Researcher: The target is a subtilisin inhibitor domain-containing protein from Micromonosporaceae, possibly a single domain of it, with this sequence: MIRTSAAALATLAALLPAVDPAAAARPRRTELTVSYEAEAGYAAAVTLRCHPAGGAHPRKVKACRLLARVGGDPARLRPVPRMCTLEYAPITARITGRWHGRPLDWSRTFGNRCDMDRTTGVLTAF

The starting design is a 63-residue minibinder: QPTPLERAEKAIEYGEQYYEDMLKYNGGKLSPEDEKKFREGFKHFREAYEKAKKEEEEKKKKQ

In silico complex, binder last:
Amino acid sequence: MIRTSAAALATLAALLPAVDPAAAARPRRTELTVSYEAEAGYAAAVTLRCHPAGGAHPRKVKACRLLARVGGDPARLRPVPRMCTLEYAPITARITGRWHGRPLDWSRTFGNRCDMDRTTGVLTAF
Amino acid sequence: QPTPLERAEKAIEYGEQYYEDMLKYNGGKLSPEDEKKFREGFKHFREAYEKAKKEEEEKKKKQ
């Protein structure tokens, strides 16, 4: 990933490596890593790109659509209002990278896999 | 690795947060069936907590 700096716009801060000139020309990319890691020891991670949908995510089109519904903010995901077990088997989901050029770094620990799935839906369906 | 008491405490914390989330996303009330499931689940969490607490007290008597 090539970093560009607004310093190449002849700003005072563009002294040194100014490889990222104009912010207005910066591509709006969506490149994410979606992962989960269970306390029990199992884990998985996939790449997800959007516009167009890509990466290793097996449900990438639906995953991109879900993220778009919440404006790229996973904290806005609403759980499906159905019952899961009350078994405590914690699992942590993470989504990191860029959404339309903006940084995204989100994680949440859920009480079990069902609890994660009812909230993150297709995003963690791998 | 958490002690049995620490795990029991975290399980109760999870159950409480989960109950609050379910209320929030269901308009402040749950069906009688769901309320029953939470009551039964919290009963199990409290039983595990009391057992773990008793075991911690027994360990302290050996110190």
């Amino acid at each position: 990933m090539i970093r560009t700096s607004a310093a190449a716009l002849a700003t005072l801060a563009a002294l040194l490596p100014a490889v990222d000139p104009a912010a207005a020309a910066r591509p709006r990319r969506t490149e994410l890593t979606v992962s989960y890691e269970a306390e029990a020891g199992y884990a998985a991670a996939v790449t997800l790109r959007c516009h167009p949908a890509g990466g290793a995510h097996p449900r990438k089109v639906k995953a991109c659509r879900l993220l778009a519904r919440v404006g790229g903010d996973p904290a806005r995901l609403r759980p499906v209002p159905r019952m899961c077990t009350l078994e405590y088997a914690p699992i942590t989901a993470r989504i990191t990278g860029r959404w339309h050029g903006r940084p995204l770094d989100w994680s949440r620990t859920f009480g079990n896999r069902c609890d994660m799935d009812r909230t993150t839906g297709v995003l963690t369906a791998f | 690795q958490p002690t049995p008491l620490e795990r029991a405490e975290k399980a109760i914390e999870y159950g409480e947060q989960y109950y609050e989330d379910m209320l929030k996303y269901n308009g402040g009330k749950l069906s009688p069936e769901d309320e029953k499931k939470f009551r039964e689940g919290f009963k199990h969490f409290r039983e595990a907590y009391e057992k773990a607490k008793k075991e911690e007290e027994e360990k302290k008597k050996k110190q």

How does it sit on the target?

Modeller: It has two helices joined by a loop, but its placement on the target is uncertain. All the structures and changes in binding here come from computation, not measurement. Each mutant is compared with the incumbent, the best design up to that point.

Researcher: What happens with Y18H, in the binder's first helix?

Modeller: Y18 has no contacts that can be trusted in the starting design. Histidine is computed to be unfavorable, so the start remains the incumbent. The mutant cannot be placed reliably either, leaving no structural explanation.

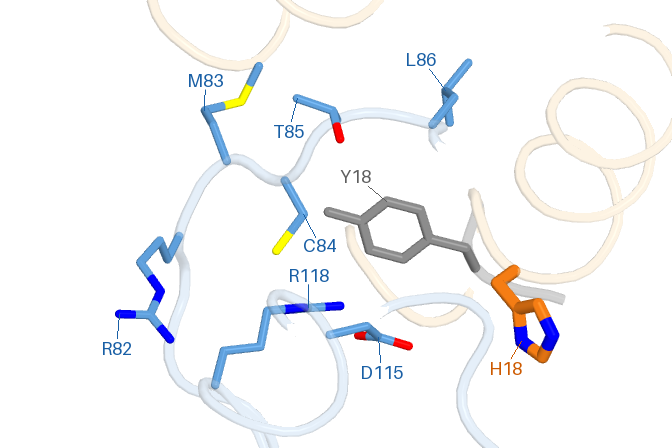
Y18H near target residues M83, C84, L86 and R118, with the old side chain in gray, the new one in orange and the target's residues in blue. The close-ups each come from a single predicted structure, whose polar contacts are dashed; the description keeps to bonds found in a majority of the models.

Researcher: And A11L, earlier in that helix?

Modeller: The partners of A11 are equally uncertain. This mutant is inferior by the score and is set aside. Leucine adds hydrophobic bulk, but with the binder's position still unresolved, contacts cannot account for the result.

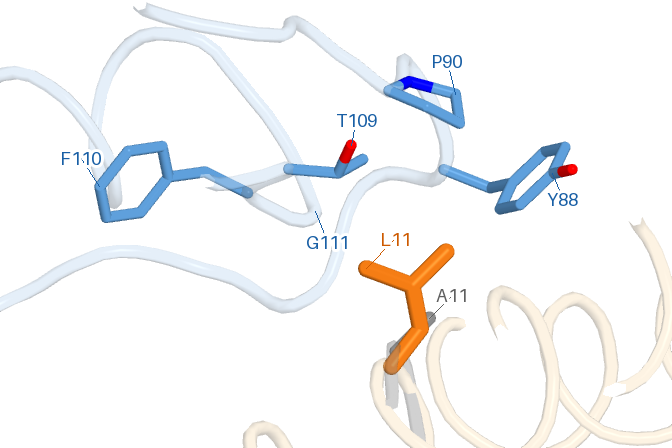
A11L with target Y88, P90, T109 and F110, the old binder laid onto the new pose.

Researcher: What about Y18F?

Modeller: This removes only the hydroxyl from Y18, whose contacts are still undefined. It is predicted to boost binding, and the mutant becomes the incumbent. The binder now takes a well-defined position, with F18 against target M83, C84, L86 and R118. That patch probably prefers a nonpolar ring to the more polar tyrosine or histidine.

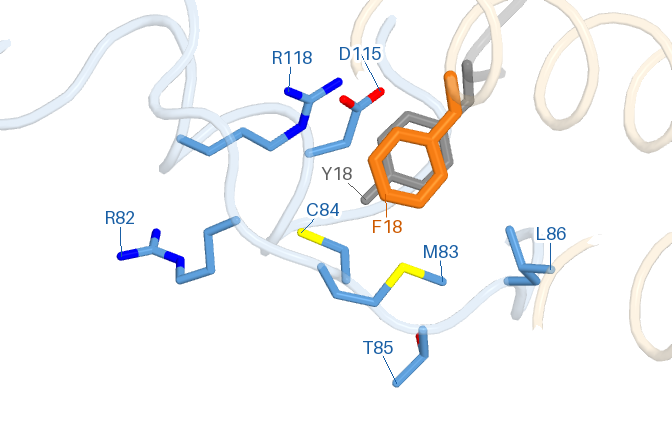
Y18F beside target M83, C84, L86 and R118.

Researcher: In the second helix, what does D34E do?

Modeller: D34 only grazes target M83. The modelled interface is essentially unchanged, so aspartate stays. Glutamate has the same charge and a longer reach, yet it also just brushes M83, which may be why the swap matters so little.

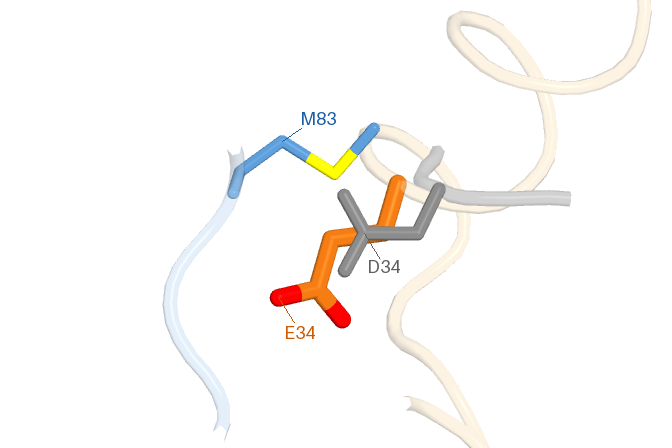
D34E next to target M83.

Researcher: R7E reverses a charge in the first helix. How does that fare?

Modeller: R7 forms a salt bridge with target E39, hydrogen-bonds to the backbone of target Y88 and lies against that tyrosine. The reversal is a predicted loss, and arginine stays. The mutant has no dependable placement, plausibly because glutamate would repel E39 and cannot donate the hydrogen bond.

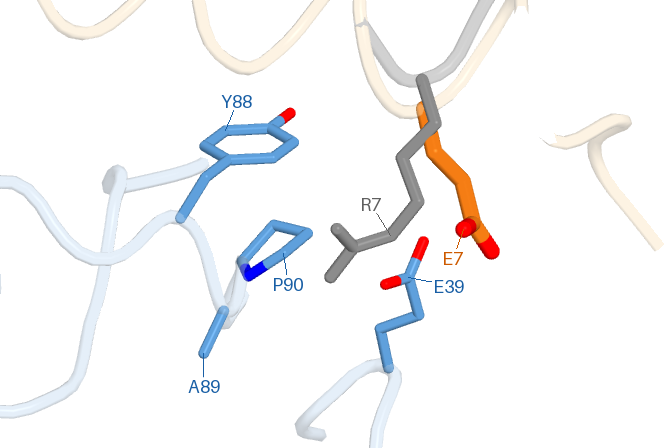
R7E with target E39, Y88 and P90, the mutant laid onto the earlier design's pose.

Researcher: Suppose the binder takes A11S.

Modeller: In the incumbent, A11 rests against target Y88. The two designs are about level by the score, so alanine is retained. Serine touches target E87 and hydrogen-bonds to the Y88 backbone, while binder F42 gains contact with target L86, and binder F45 with E87. However, binder R7 loses its links to E39 and Y88. The gains and losses seem to cancel.

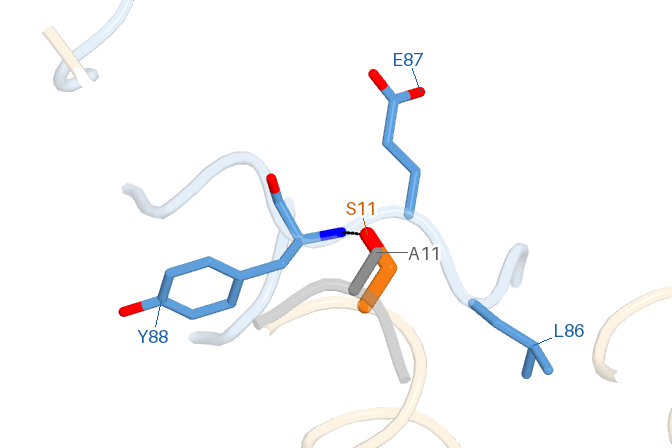
A11S with target L86, E87 and Y88, the old binder superimposed on the new pose.

Researcher: What of Y25E, near the end of the first helix?

Modeller: Y25 lies against target P79 and P81. With glutamate the modelled interface improves, and Y25E joins Y18F in the incumbent. E25 still touches P79 and forms a salt bridge with target R118, the likely source of the benefit. Elsewhere, binder F45 picks up target E87 and Y88, binder Y14 loses a hydrogen bond to the backbone of target T85, and F18 moves off M83 and L86.

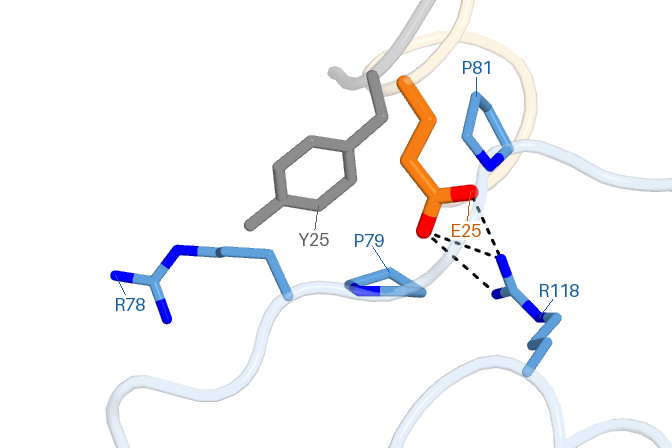
Y25E among target R78, P79, P81 and R118.

Researcher: And arginine at that position, E25R?

Modeller: E25 has the P79 contact and the salt bridge to R118. Replacing it is predicted to diminish binding, so glutamate stays. R25 puts a positive charge close to target R118, and the binder sits differently. Charge offers a consistent reading of this position: the acid ranks above both neutral tyrosine and basic arginine.

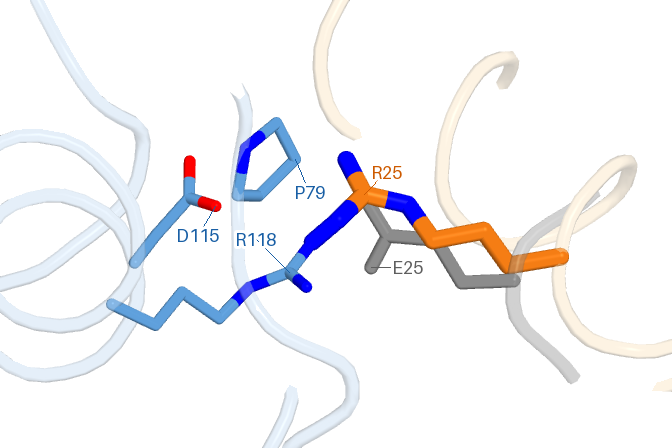
E25R with target P79, D115 and R118, the old binder laid onto the new pose.

Researcher: How about A11M?

Modeller: The methyl group of A11 still meets target Y88. Methionine brings a large predicted loss and is not kept. The binder no longer settles into a reliable position, suggesting that there is too little room beside Y88 for a long side chain, even a flexible one.

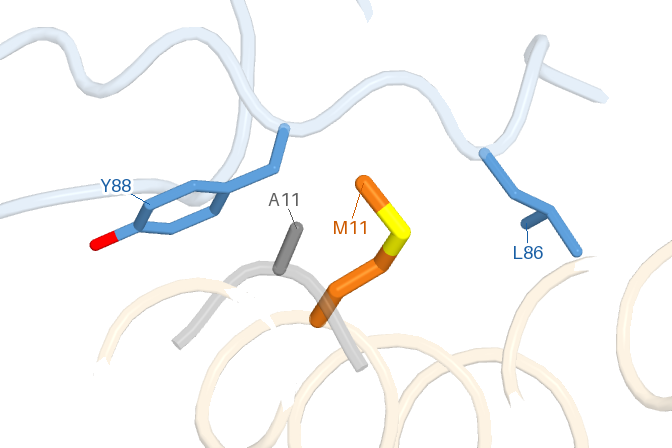
A11M near target L86 and Y88.

Researcher: What does F45L do in the second helix?

Modeller: F45 spans target L86, E87 and Y88. The leucine mutant is superior by the score and takes over as incumbent. L45 touches only L86, but binder Y14 now reaches target T109 and F110, and binder F18 regains L86. A smaller hydrophobic residue here may let the first helix seat more closely.

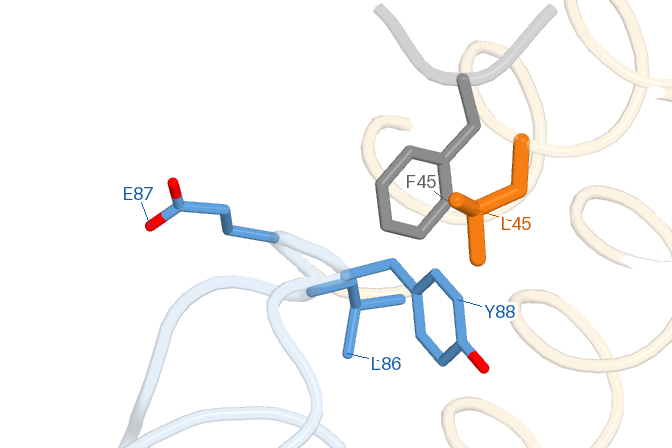
F45L alongside target L86, E87 and Y88.

Researcher: How does A11L behave in this background?

Modeller: A11 is again in contact with target Y88. The mutation is computed to be strongly unfavorable, so alanine remains. The binder adopts a different pose, with L11 against target E39 and P90 and its backbone hydrogen-bonded to Y88. These new contacts probably reflect displacement, since small serine is tolerated here while leucine and methionine are not.

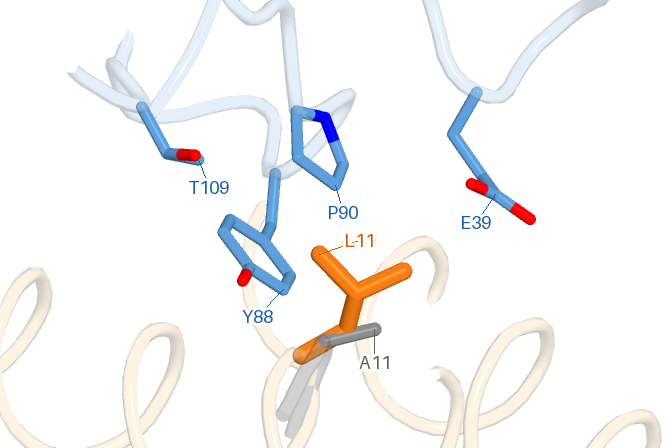
A11L with target E39, Y88, P90 and T109, the old binder overlaid on the new pose.

Researcher: What if F18Y puts the hydroxyl back?

Modeller: F18 currently sits against target C84, L86 and R118. The modelled interface deteriorates sharply, and phenylalanine stays. Tyrosine keeps those neighbors and even hydrogen-bonds to the backbone of target R82 and C84, so the contacts alone do not explain the drop. Perhaps those bonds fail to repay the cost of taking the hydroxyl out of water.

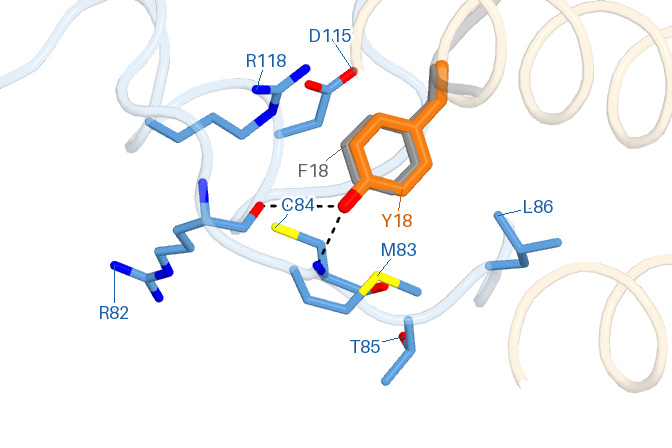
F18Y amid target R82, C84, L86 and R118.

Researcher: And F18L, which swaps the ring for a branched chain?

Modeller: The ring's partners are the same: target C84, L86 and R118. Leucine is a predicted loss and is not carried forward. It holds on to C84 and R118 but no longer meets L86. Being nonpolar is apparently not enough, and the reach or flat face of phenylalanine may matter too.

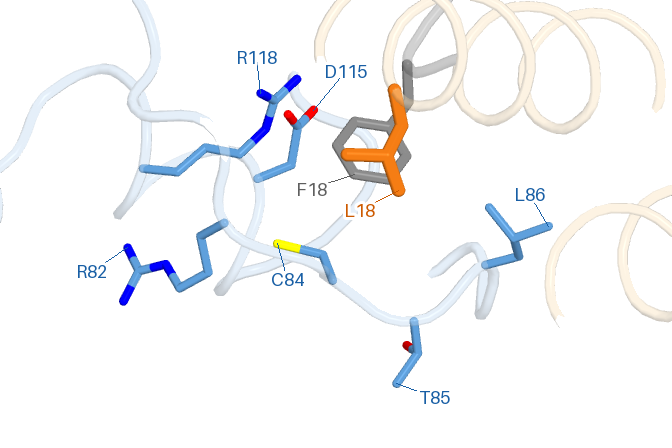
F18L beside target C84, L86 and R118.

Researcher: What happens with L45K?

Modeller: Binder L45 leans on target L86. Lysine is predicted to diminish binding greatly, so leucine is retained. K45 still touches L86 and adds a hydrogen bond to its backbone, but binder Y14 loses target T109 and F110. A charge beside a hydrophobic side chain is probably costly, and the Y14 contacts that accompany leucine are missing with both lysine and phenylalanine.

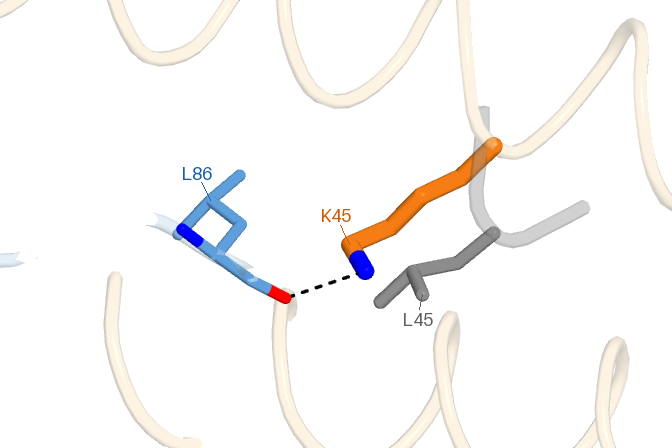
L45K next to target L86.

Researcher: Also in the second helix, what about F38I?

Modeller: F38 contacts target M83 and L86. Isoleucine is computed to be favorable and enters the incumbent. I38 touches only M83, and binder M22 loses its contact with target P81. Those losses do not explain a predicted gain, though the smaller side chain might fit more comfortably against M83.

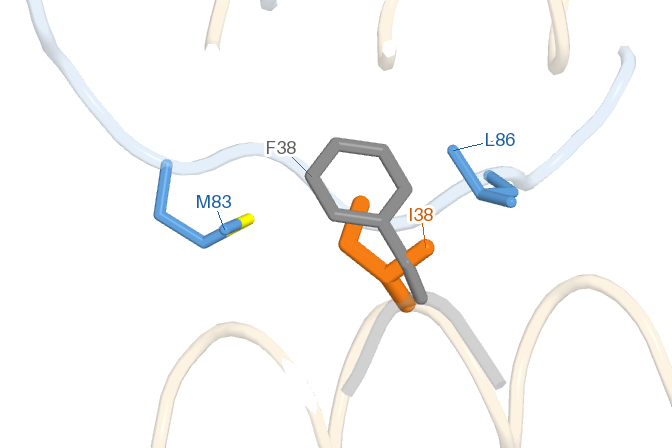
F38I with target M83 and L86.

Researcher: What does trimming a side chain with M22A do?

Modeller: M22, in the first helix, lies along target R82 and M83. Predicted binding is about the same, and the incumbent keeps methionine. Alanine hardly reaches M83, but binder L30 now meets that residue and binder I38 meets target L86. The neighbors may be compensating for the missing bulk.

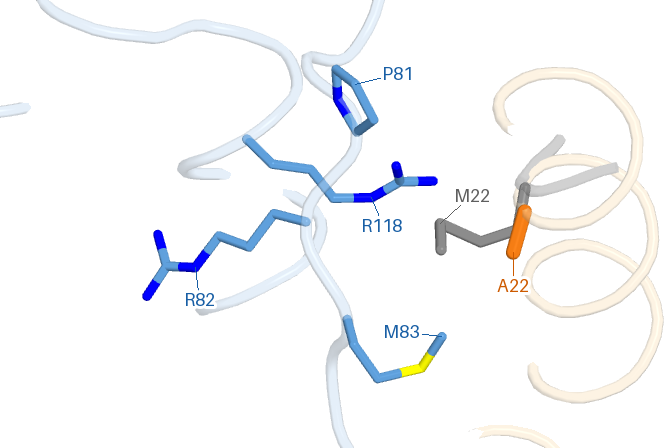
M22A near target P81, R82, M83 and R118.

Researcher: And L30F, in the binder's loop?

Modeller: In the incumbent, L30 makes no consistent contact with the target. The mutant is inferior by the score and is dropped. F30 reaches target M83 and binder M22 gains target C84, but binder F18 loses M83 and binder Y14 loses T109 and F110. The new loop contact seems to come at the expense of more useful packing along the first helix.

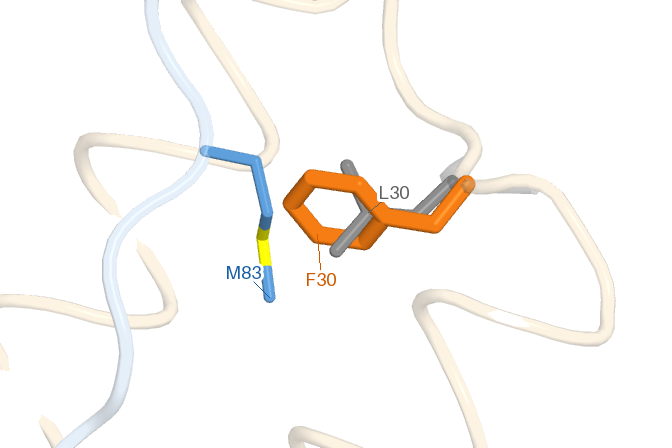
L30F with target M83, the old binder laid onto the new pose.

Researcher: How does R7H compare?

Modeller: R7 has its salt bridge to target E39, plus packing and a backbone hydrogen bond at target Y88. The modelled interface deteriorates, so arginine remains. Histidine still touches Y88 and hydrogen-bonds to E39, but the salt bridge and backbone bond are gone. Shorter and mostly uncharged, it probably cannot serve both partners as arginine does.

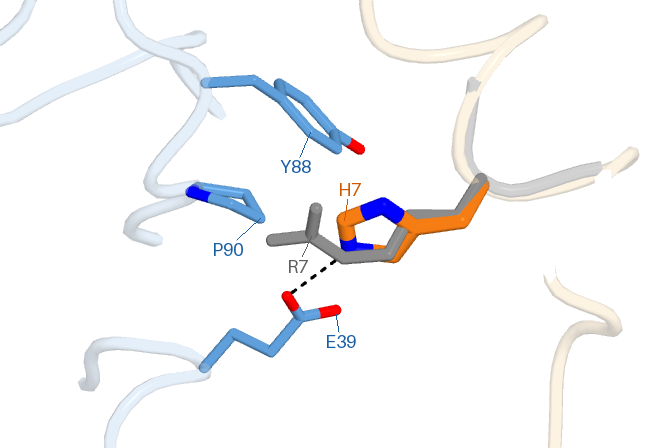
R7H beside target E39, Y88 and P90.

Researcher: What about Y14Q?

Modeller: Y14, midway along the first helix, nestles against target Y88, T109, F110 and G111. Glutamine is computed to be highly unfavorable, and tyrosine stays. The mutant's position on the target becomes uncertain, which suggests that the broad aromatic ring anchors the binder in a way that a flexible polar chain cannot.

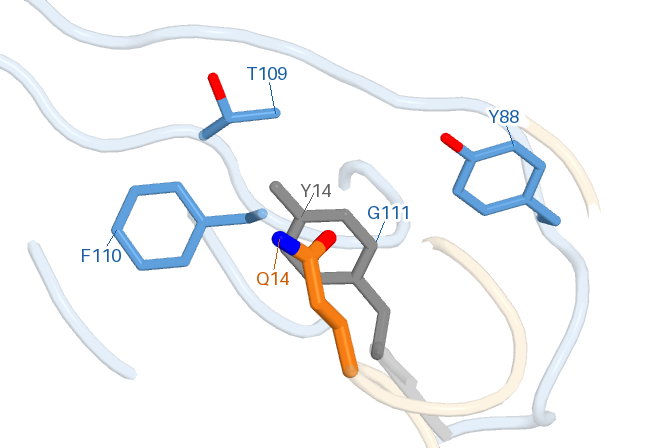
Y14Q with target Y88, T109, F110 and G111, the mutant laid onto the earlier design's pose.

Researcher: Which design ranks highest overall?

Modeller: The one carrying Y18F, Y25E, F38I and F45L. It is far superior to the start by the score, and its interface is predicted with confidence. Its sequence is: QPTPLERAEKAIEYGEQFYEDMLKENGGKLSPEDEKKIREGFKHLREAYEKAKKEEEEKKKKQ

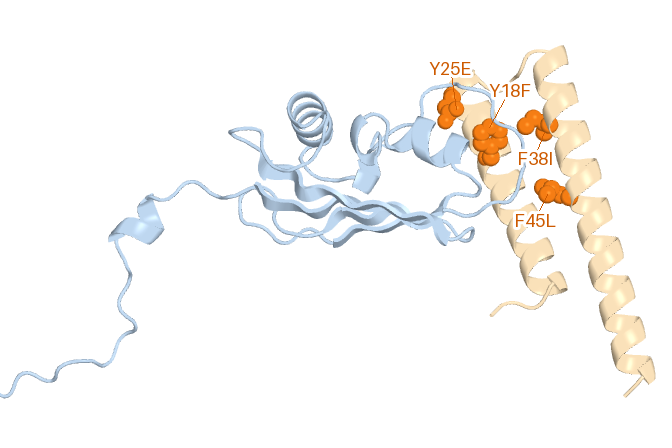
The whole final complex, with the target in pale blue, the binder in pale orange and the side chains that differ from the start as orange spheres.

Researcher: So what does this target want from a binder?

Modeller: The predictions favor a largely nonpolar face laid against the target loop that carries M83, L86 and Y88, with a complementary charge at each end of the first helix. Those charges are arginine at binder position 7, facing target E39, and glutamate at 25, facing target R118. Between them, the predictions favor a small residue at 11, which flanks target Y88 along with binder K10, and tyrosine at 14, bridging Y88 and the target stretch from T109 to G111. At 18 they favor phenylalanine, which in the final design meets target M83, C84, L86, D115 and R118.

On the second helix, medium-sized aliphatic residues rank above phenylalanine at 38, against target M83, and at 45, against target L86. Binder K37 also touches M83 and binder F42 touches L86, though no mutant tests either. Positions 22 and 34 tolerate alanine and glutamate, respectively.

The predictions disfavor bulk at 11, phenylalanine at 30, lysine at 45, glutamine at 14, and tyrosine, histidine or leucine at 18. They also disfavor giving up either salt bridge, whether by putting histidine at 7 or by reversing the charge at 7 or 25.